# An antibody Fv against the Ignicoccus UPF0235 protein EYM_04550

The target is UPF0235 protein EYM_04550 from Ignicoccus: MEELVKVCVKPNSAKSEVVGWEGDCLVVRVDAPPERGKANKELIKLLKKYFKAKDIEIVKGATSKVKLIRVVK

The starting Fv, numbered sequentially along each chain: VH: EVQLVESGGGLIQPGGSLRLSCAASGFTFDIYNMSWVRQAPGKGLEWVSVIYVNGSKKYADSVKGRFTISRDNSKNTLYLQMSSLRAEDTAVYYCARLYLIALAYWGQGTMVTVSS VL: DIQMTQSPFTLSASVGDRVTITCRASQSIEGLLNWYQQKPGKAPKLLIYAASYRESGVPSRFSGSESGTDFTLTISSLQPEDFATYYCQQFLSSPGTFGQGTKVEIK

Predicted structure:
């Protein structure tokens, strides 16, 4: 089953964590810089664990703090 | 099958109050954000209000202070309490399920007419 | 807040025509835009989500694209059932705002 999730990322945070839903956006802190896809890699790792997903894909917003994520369970 | 059925519309005088209901079936109601969207006759779509799973609510400026969105998860029902109604509130009111990014499921709407 | 401006307001077309409807956002919305179709007396129907992805059951003649803050819905060969009003909606903010609509009429 696939789901699309709007995710709002806060990079350069003290720790990586899923903060929770703020409206329709899942707020996520990432303890990595945005450069060279480091924040994206940490985000995918975190969301894969959080959703217990087989796969996580960034569909939109790869270079943006607001991302559209496909979750494959 | 996902179904959303609105009820409670009708003719009301300006200044009056009305409560709309939206009966939901075919999905796990309590894990979805729910929304009201209205459409005045011959006009475009206007979001009115949203209630999120965590219970937080938002309203369009045009209805803030007059309308209250609520839900009863035990009855799979979304509500819109409308008060201090005005002629410009005349519209078809749609119940819609906000699934993450889109309003993929809509009811057929209930008509509210505010007229003396 | 984010304003969505649709053009044209009304479009006259014939069966078989290529139809293009434009929606412009007042700021960057990261491709977070949906397109809806509405026929008279009916509820809106989701066509396109996230600018370019077709919803299940939507014919391939419908496509969406983006360039900056401009978003386009294209119907490659208009069919009789496509005469309707089309709305865009941004969903960067919560809740998202709609464009004012584009009515596609028979010529």

Every structure and change in binding described here comes from a computational prediction and its score, with nothing measured at the bench.

## VL CDR3 and CDR1

The first design makes VL L92F, in CDR3, and predicted binding is stronger. Like the leucine, VL Phe92 makes a backbone hydrogen bond to target Lys6 and rests against target Val66. The partners are unchanged, so perhaps the ring simply covers the valine better. This becomes the incumbent, the design on which further mutations are made.

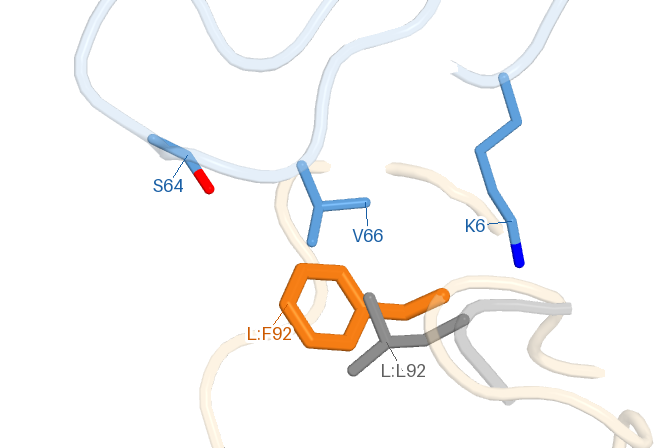
VL L92F, with the old side chain gray, the new one orange, and target Lys6, Ser64 and Val66 blue. Here and below, any dashes link polar atoms that lie close in one sampled model; some don't hold up in repeat predictions, and the text doesn't count them.

Pairing VL L32I, in CDR1, with VL F92V is predicted to impair binding. VL residue 32 trades target Lys60 and Leu68 for Lys6, while VL Val92 keeps target Val66 but loses the backbone hydrogen bond. New contacts elsewhere with target Leu4 and Asp24 do not compensate. Either β-branched replacement could be the poorer fit, and neither is kept.

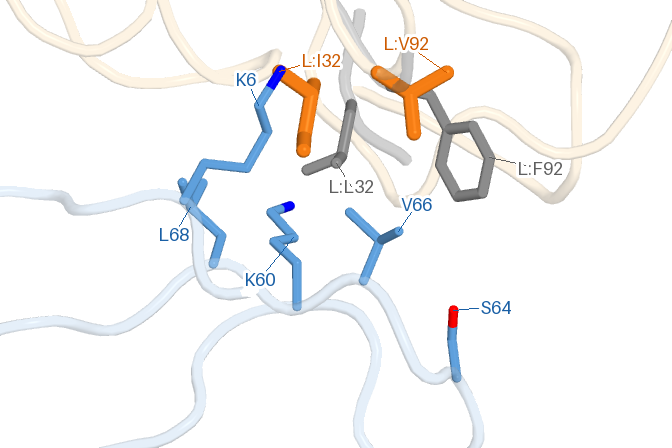
VL L32I and F92V with target Lys6, Lys60, Ser64, Val66 and Leu68.

## VH CDR3 beside target Glu3 and Leu4

VH L100F leaves predicted binding about the same. Both side chains lie against target Glu3 and Leu4, so the larger ring finds no new partner. The incumbent stands.

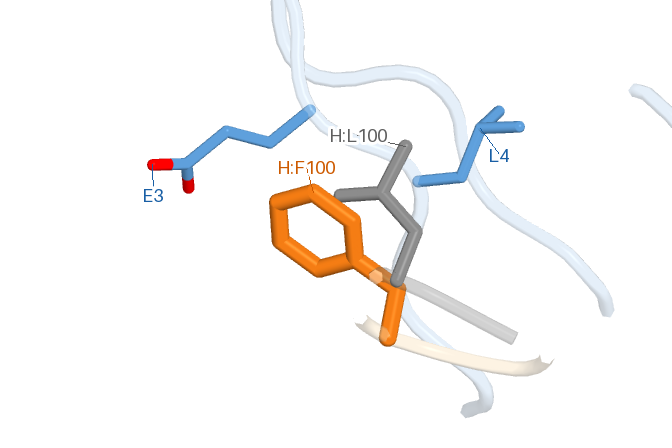
VH L100F beside target Glu3 and Leu4.

## The VL loops around target Lys60

Together, VL E30N in CDR1 and VL S52D in CDR2 are predicted to boost binding. VL Glu30 merely leans on the target loop at Gly61 and Ser64. The shorter asparagine keeps the glycine contact and hydrogen-bonds to target Ser64 and the backbone of Val66. Meanwhile, VL Asp52 forms a salt bridge with target Lys60, which the serine only grazed.

Nearby, VH Tyr99 gains a hydrogen bond to target Glu3, and VL Tyr53 moves from target Val59 to Leu4. VH Leu100 leaves target Leu4, and VL Leu32 leaves target Lys60. The new polar bonds plausibly explain the gain, though I cannot divide the credit. Both mutations enter the incumbent.

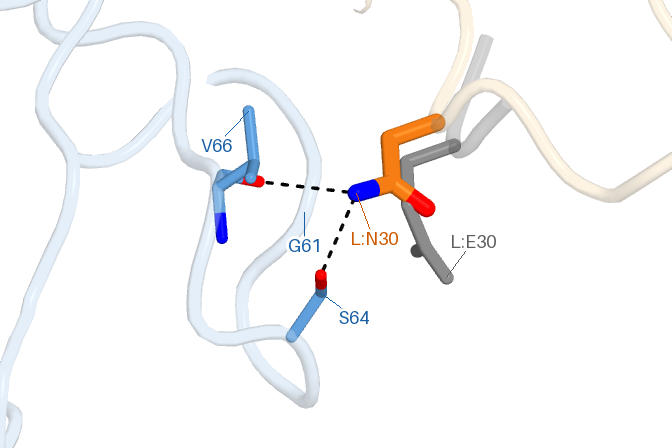
VL E30N with target Gly61, Ser64 and Val66.

With VL Y53M, also in CDR2, the design is about level by the score and is not adopted. Methionine touches target Val59 where tyrosine touched Leu4, apparently an even exchange of hydrophobic contacts. The hydrogen bond from VH Tyr99 to target Glu3 disappears at no evident cost.

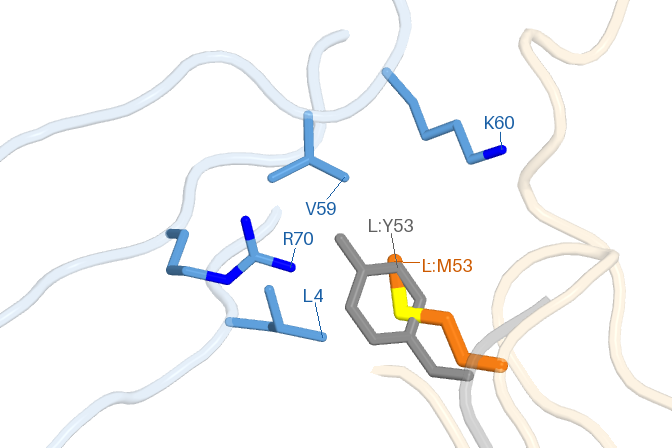
VL Y53M among target Leu4, Val59, Lys60 and Arg70.

## VH CDR2 and CDR3

Combining VH Y52N in CDR2 with VH L98N in CDR3 makes predicted binding weaker. VH Tyr52 covers target loop residues Gly23 and Asp24, whereas asparagine reaches only the glycine. VH residue 98 loses its faint contact with target Asp24 too. Although VH Asn33 gains a hydrogen bond to the backbone of target Gly23, the thinner coverage of this loop probably matters more. Both mutations are dropped.

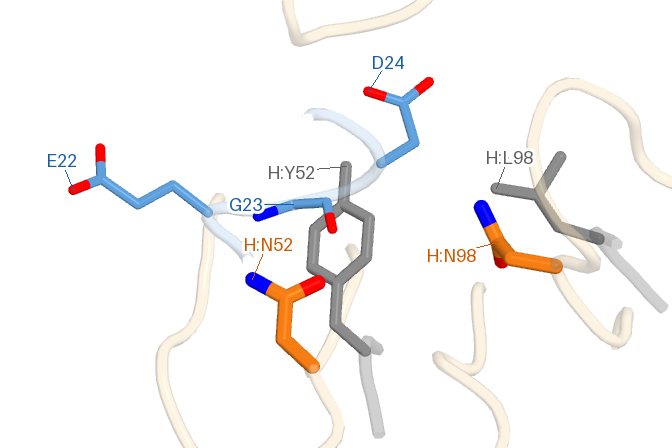
VH Y52N and L98N with target Glu22, Gly23 and Asp24.

VH Y52W with VH L100A has little effect on predicted binding. Tryptophan spans target Gly23 and Asp24 as tyrosine does, suggesting that either ring serves. VH Ala100 touches target Leu4 in place of Glu3, and its neighbors adjust: VH Ile101 shifts from target Leu4 to Lys6, VL Tyr53 returns to target Val59, and VH Tyr99 loses its hydrogen bond. The incumbent is retained.

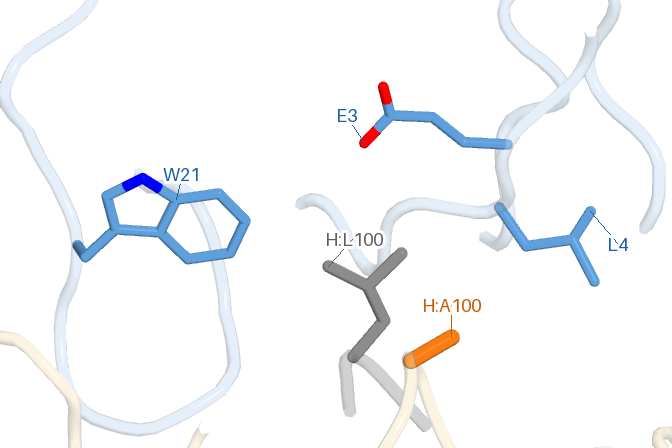
VH L100A near target Glu3, Leu4 and Trp21.

## The VL framework and CDR3

The next design joins the framework mutation VL Y49M to VL F92W, and predicted binding is essentially unchanged. Methionine only brushes target Leu4, against which the tyrosine was seated. VL Trp92 preserves the backbone bond to target Lys6 and the contact with Val66, while VL Ser94 gains a hydrogen bond to target Asp24. There seems to be room for a larger aromatic at VL 92, but neither mutation is carried forward.

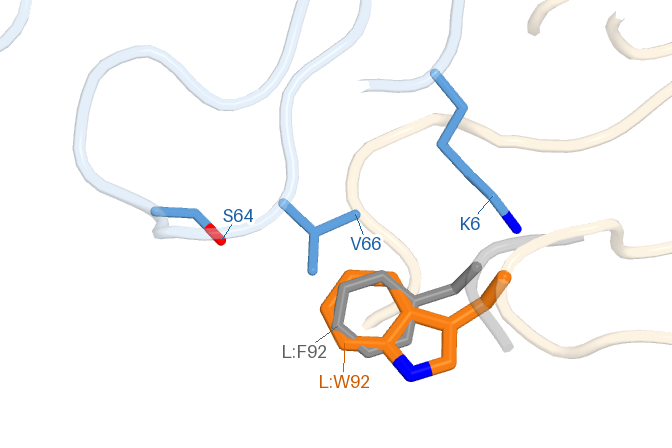
VL F92W with target Lys6, Ser64 and Val66.

## VH CDR2 over target Gly23 and Asp24

On its own, VH Y52N is predicted to diminish binding sharply. Asparagine again holds target Gly23 and gives up Asp24. VH Tyr99 loses its bond to target Glu3, while VL Tyr53 gains one to target Arg70. This isolates the value of VH Tyr52, which stays, and whose broad face likely suits a glycine-containing loop. The contacts do not settle why the earlier pairing with VH L98N suffers less.

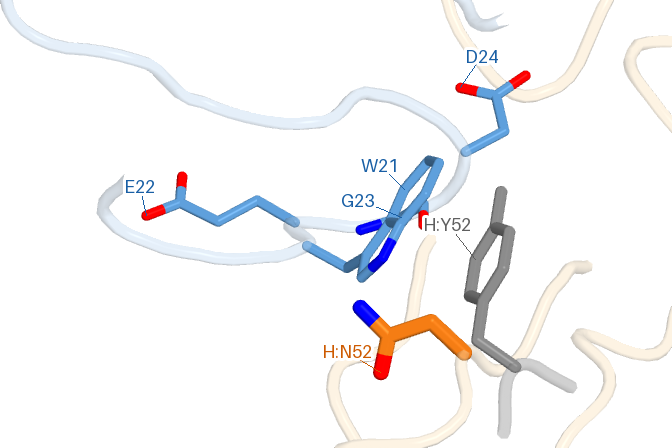
VH Y52N beside target Trp21, Glu22, Gly23 and Asp24.

A design carrying VH Y52L and VL Y53Q is far inferior by the score and is discarded. It removes one ring from target Gly23 and Asp24 and another from target Leu4. The Fv can no longer be placed reliably, so there are no new contacts to interpret. The result fits a need for an aromatic at VH 52, though the glutamine may contribute.

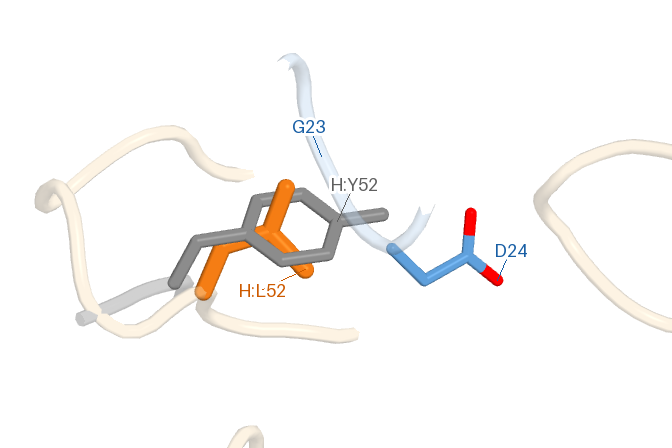
VH Y52L with target Gly23 and Asp24.

## VL CDR1 against target Leu68

With VL L32W and VL F92W, predicted binding is much weaker. VL Leu32 touches only target Leu68, while tryptophan there also meets Lys6, Lys60, Val66 and Lys67. VL residue 92 keeps its partners. However, VH Tyr99 and Leu100 both release target Glu3, and VL Asn30 leaves target Gly61. Since VL Trp92 was tolerated earlier, I suspect crowding at VL 32. The incumbent stays.

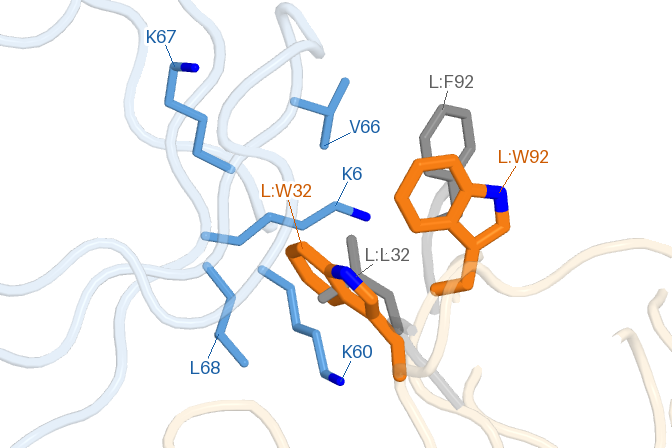
VL L32W and F92W with target Lys6, Lys60, Val66, Lys67 and Leu68.

The single mutation VL L32Y is predicted to impair binding severely. Tyrosine adds target Lys6 and Lys60 to the Leu68 contact, but the Fv shifts and the same contacts with target Glu3 and Gly61 vanish. New ones, from VH Tyr32 to target Glu3, VH Val53 to target Trp21 and VL Tyr49 to target Arg70, do not rescue it. A ring here appears to act as a wedge, and leucine remains.

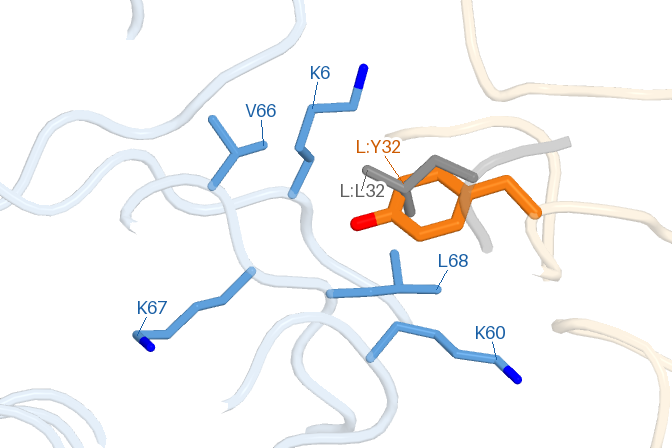
VL L32Y among target Lys6, Lys60, Val66, Lys67 and Leu68.

## The loops along the target's first strand

VH Y99N in CDR3 plus VL A50D in CDR2 greatly weakens predicted binding. In the incumbent, VH Tyr99 hydrogen-bonds to target Glu3, and VL Ala50 lies just within reach of target Leu4, Lys60 and Leu68. The mutant has no trustworthy docking and is set aside. Burying a carboxylate near two leucines could be costly, but so could losing the tyrosine ring.

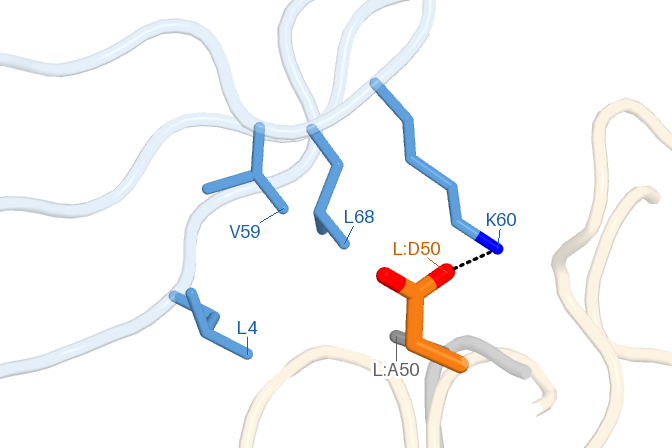
VL A50D with target Leu4, Val59, Lys60 and Leu68.

Mutating both CDR3 loops, with VH L100N and VL S93A, makes no appreciable difference by the score. VH Asn100 exchanges the contact with target Glu3 for one with Leu4, including a hydrogen bond to its backbone. The cost of desolvating the amide may offset that bond. VL residue 93 skims target Lys6 either way, and the incumbent is unchanged.

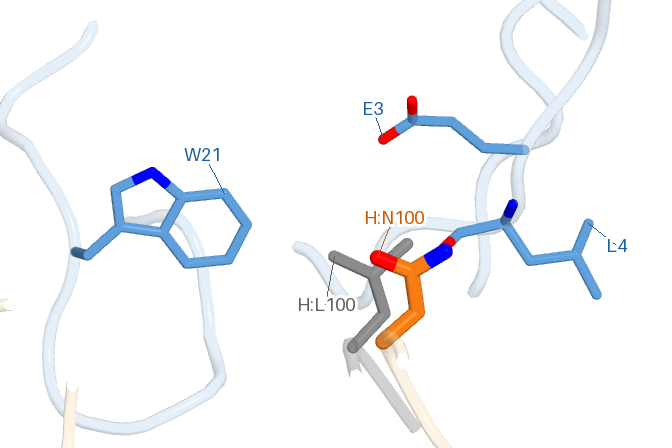
VH L100N near target Glu3, Leu4 and Trp21.

## VH CDR1 and VL CDR3 near target Asp24

VH N33W together with VL G96Y is predicted to improve binding. Neither original residue has a persistent target contact. Now VH Trp33 lies against target Trp21 and Asp24, while VL Tyr96 both touches and hydrogen-bonds to that aspartate. VH Leu100 lets go of target Glu3. The rings seem to fill unused space around the target loop, though their separate contributions are unknown. Both are kept.

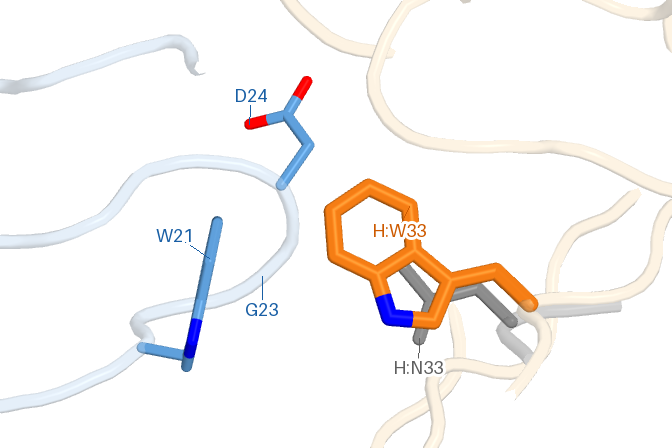
VH N33W with target Trp21, Gly23 and Asp24.

## The whole interface

The best design carries VH N33W and VL E30N, S52D, L92F and G96Y. Its predicted binding is far stronger than that of the starting Fv, and its interface is modelled with confidence.

Its sequence: VH: EVQLVESGGGLIQPGGSLRLSCAASGFTFDIYWMSWVRQAPGKGLEWVSVIYVNGSKKYADSVKGRFTISRDNSKNTLYLQMSSLRAEDTAVYYCARLYLIALAYWGQGTMVTVSS VL: DIQMTQSPFTLSASVGDRVTITCRASQSINGLLNWYQQKPGKAPKLLIYAADYRESGVPSRFSGSESGTDFTLTISSLQPEDFATYYCQQFFSSPYTFGQGTKVEIK

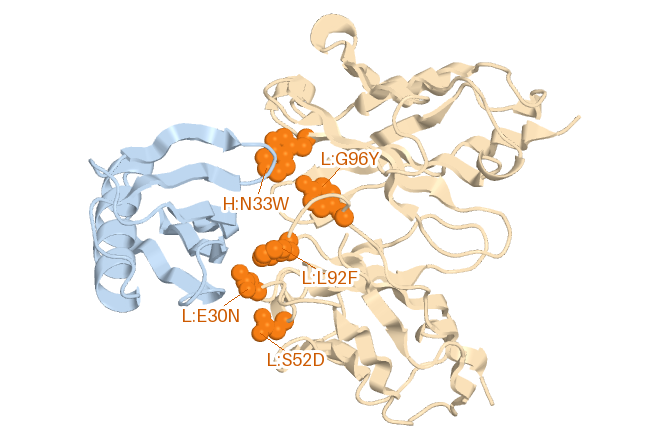
The final complex, with the target pale blue, the binder pale orange and side chains that differ from the start as orange spheres.

The predictions favor aromatics around target Trp21, Gly23 and Asp24: tyrosine or tryptophan at VH 52, with the VH Trp33 and VL Tyr96 pair. Around target Lys60 and Ser64 they favor polar partners, with VL Asn30 supplying hydrogen bonds and VL Asp52 and Glu66 forming salt bridges to the lysine. Along the strands they favor hydrophobic cover, with VH Ile101 and VL Leu32, Tyr49 and Tyr53 over target Leu4 and Leu68, and an aromatic at VL 92 on target Val66. Backbone hydrogen bonds link VL Phe91 and Phe92 to target Lys6, while VH 100 accepts varied side chains.

They disfavor rings at VL 32, smaller nonaromatic residues at VH 52 and, less certainly, valine at VL 92 or an acid at VL 50. Added bulk appears to pay where space is empty and to cost where it displaces existing contacts.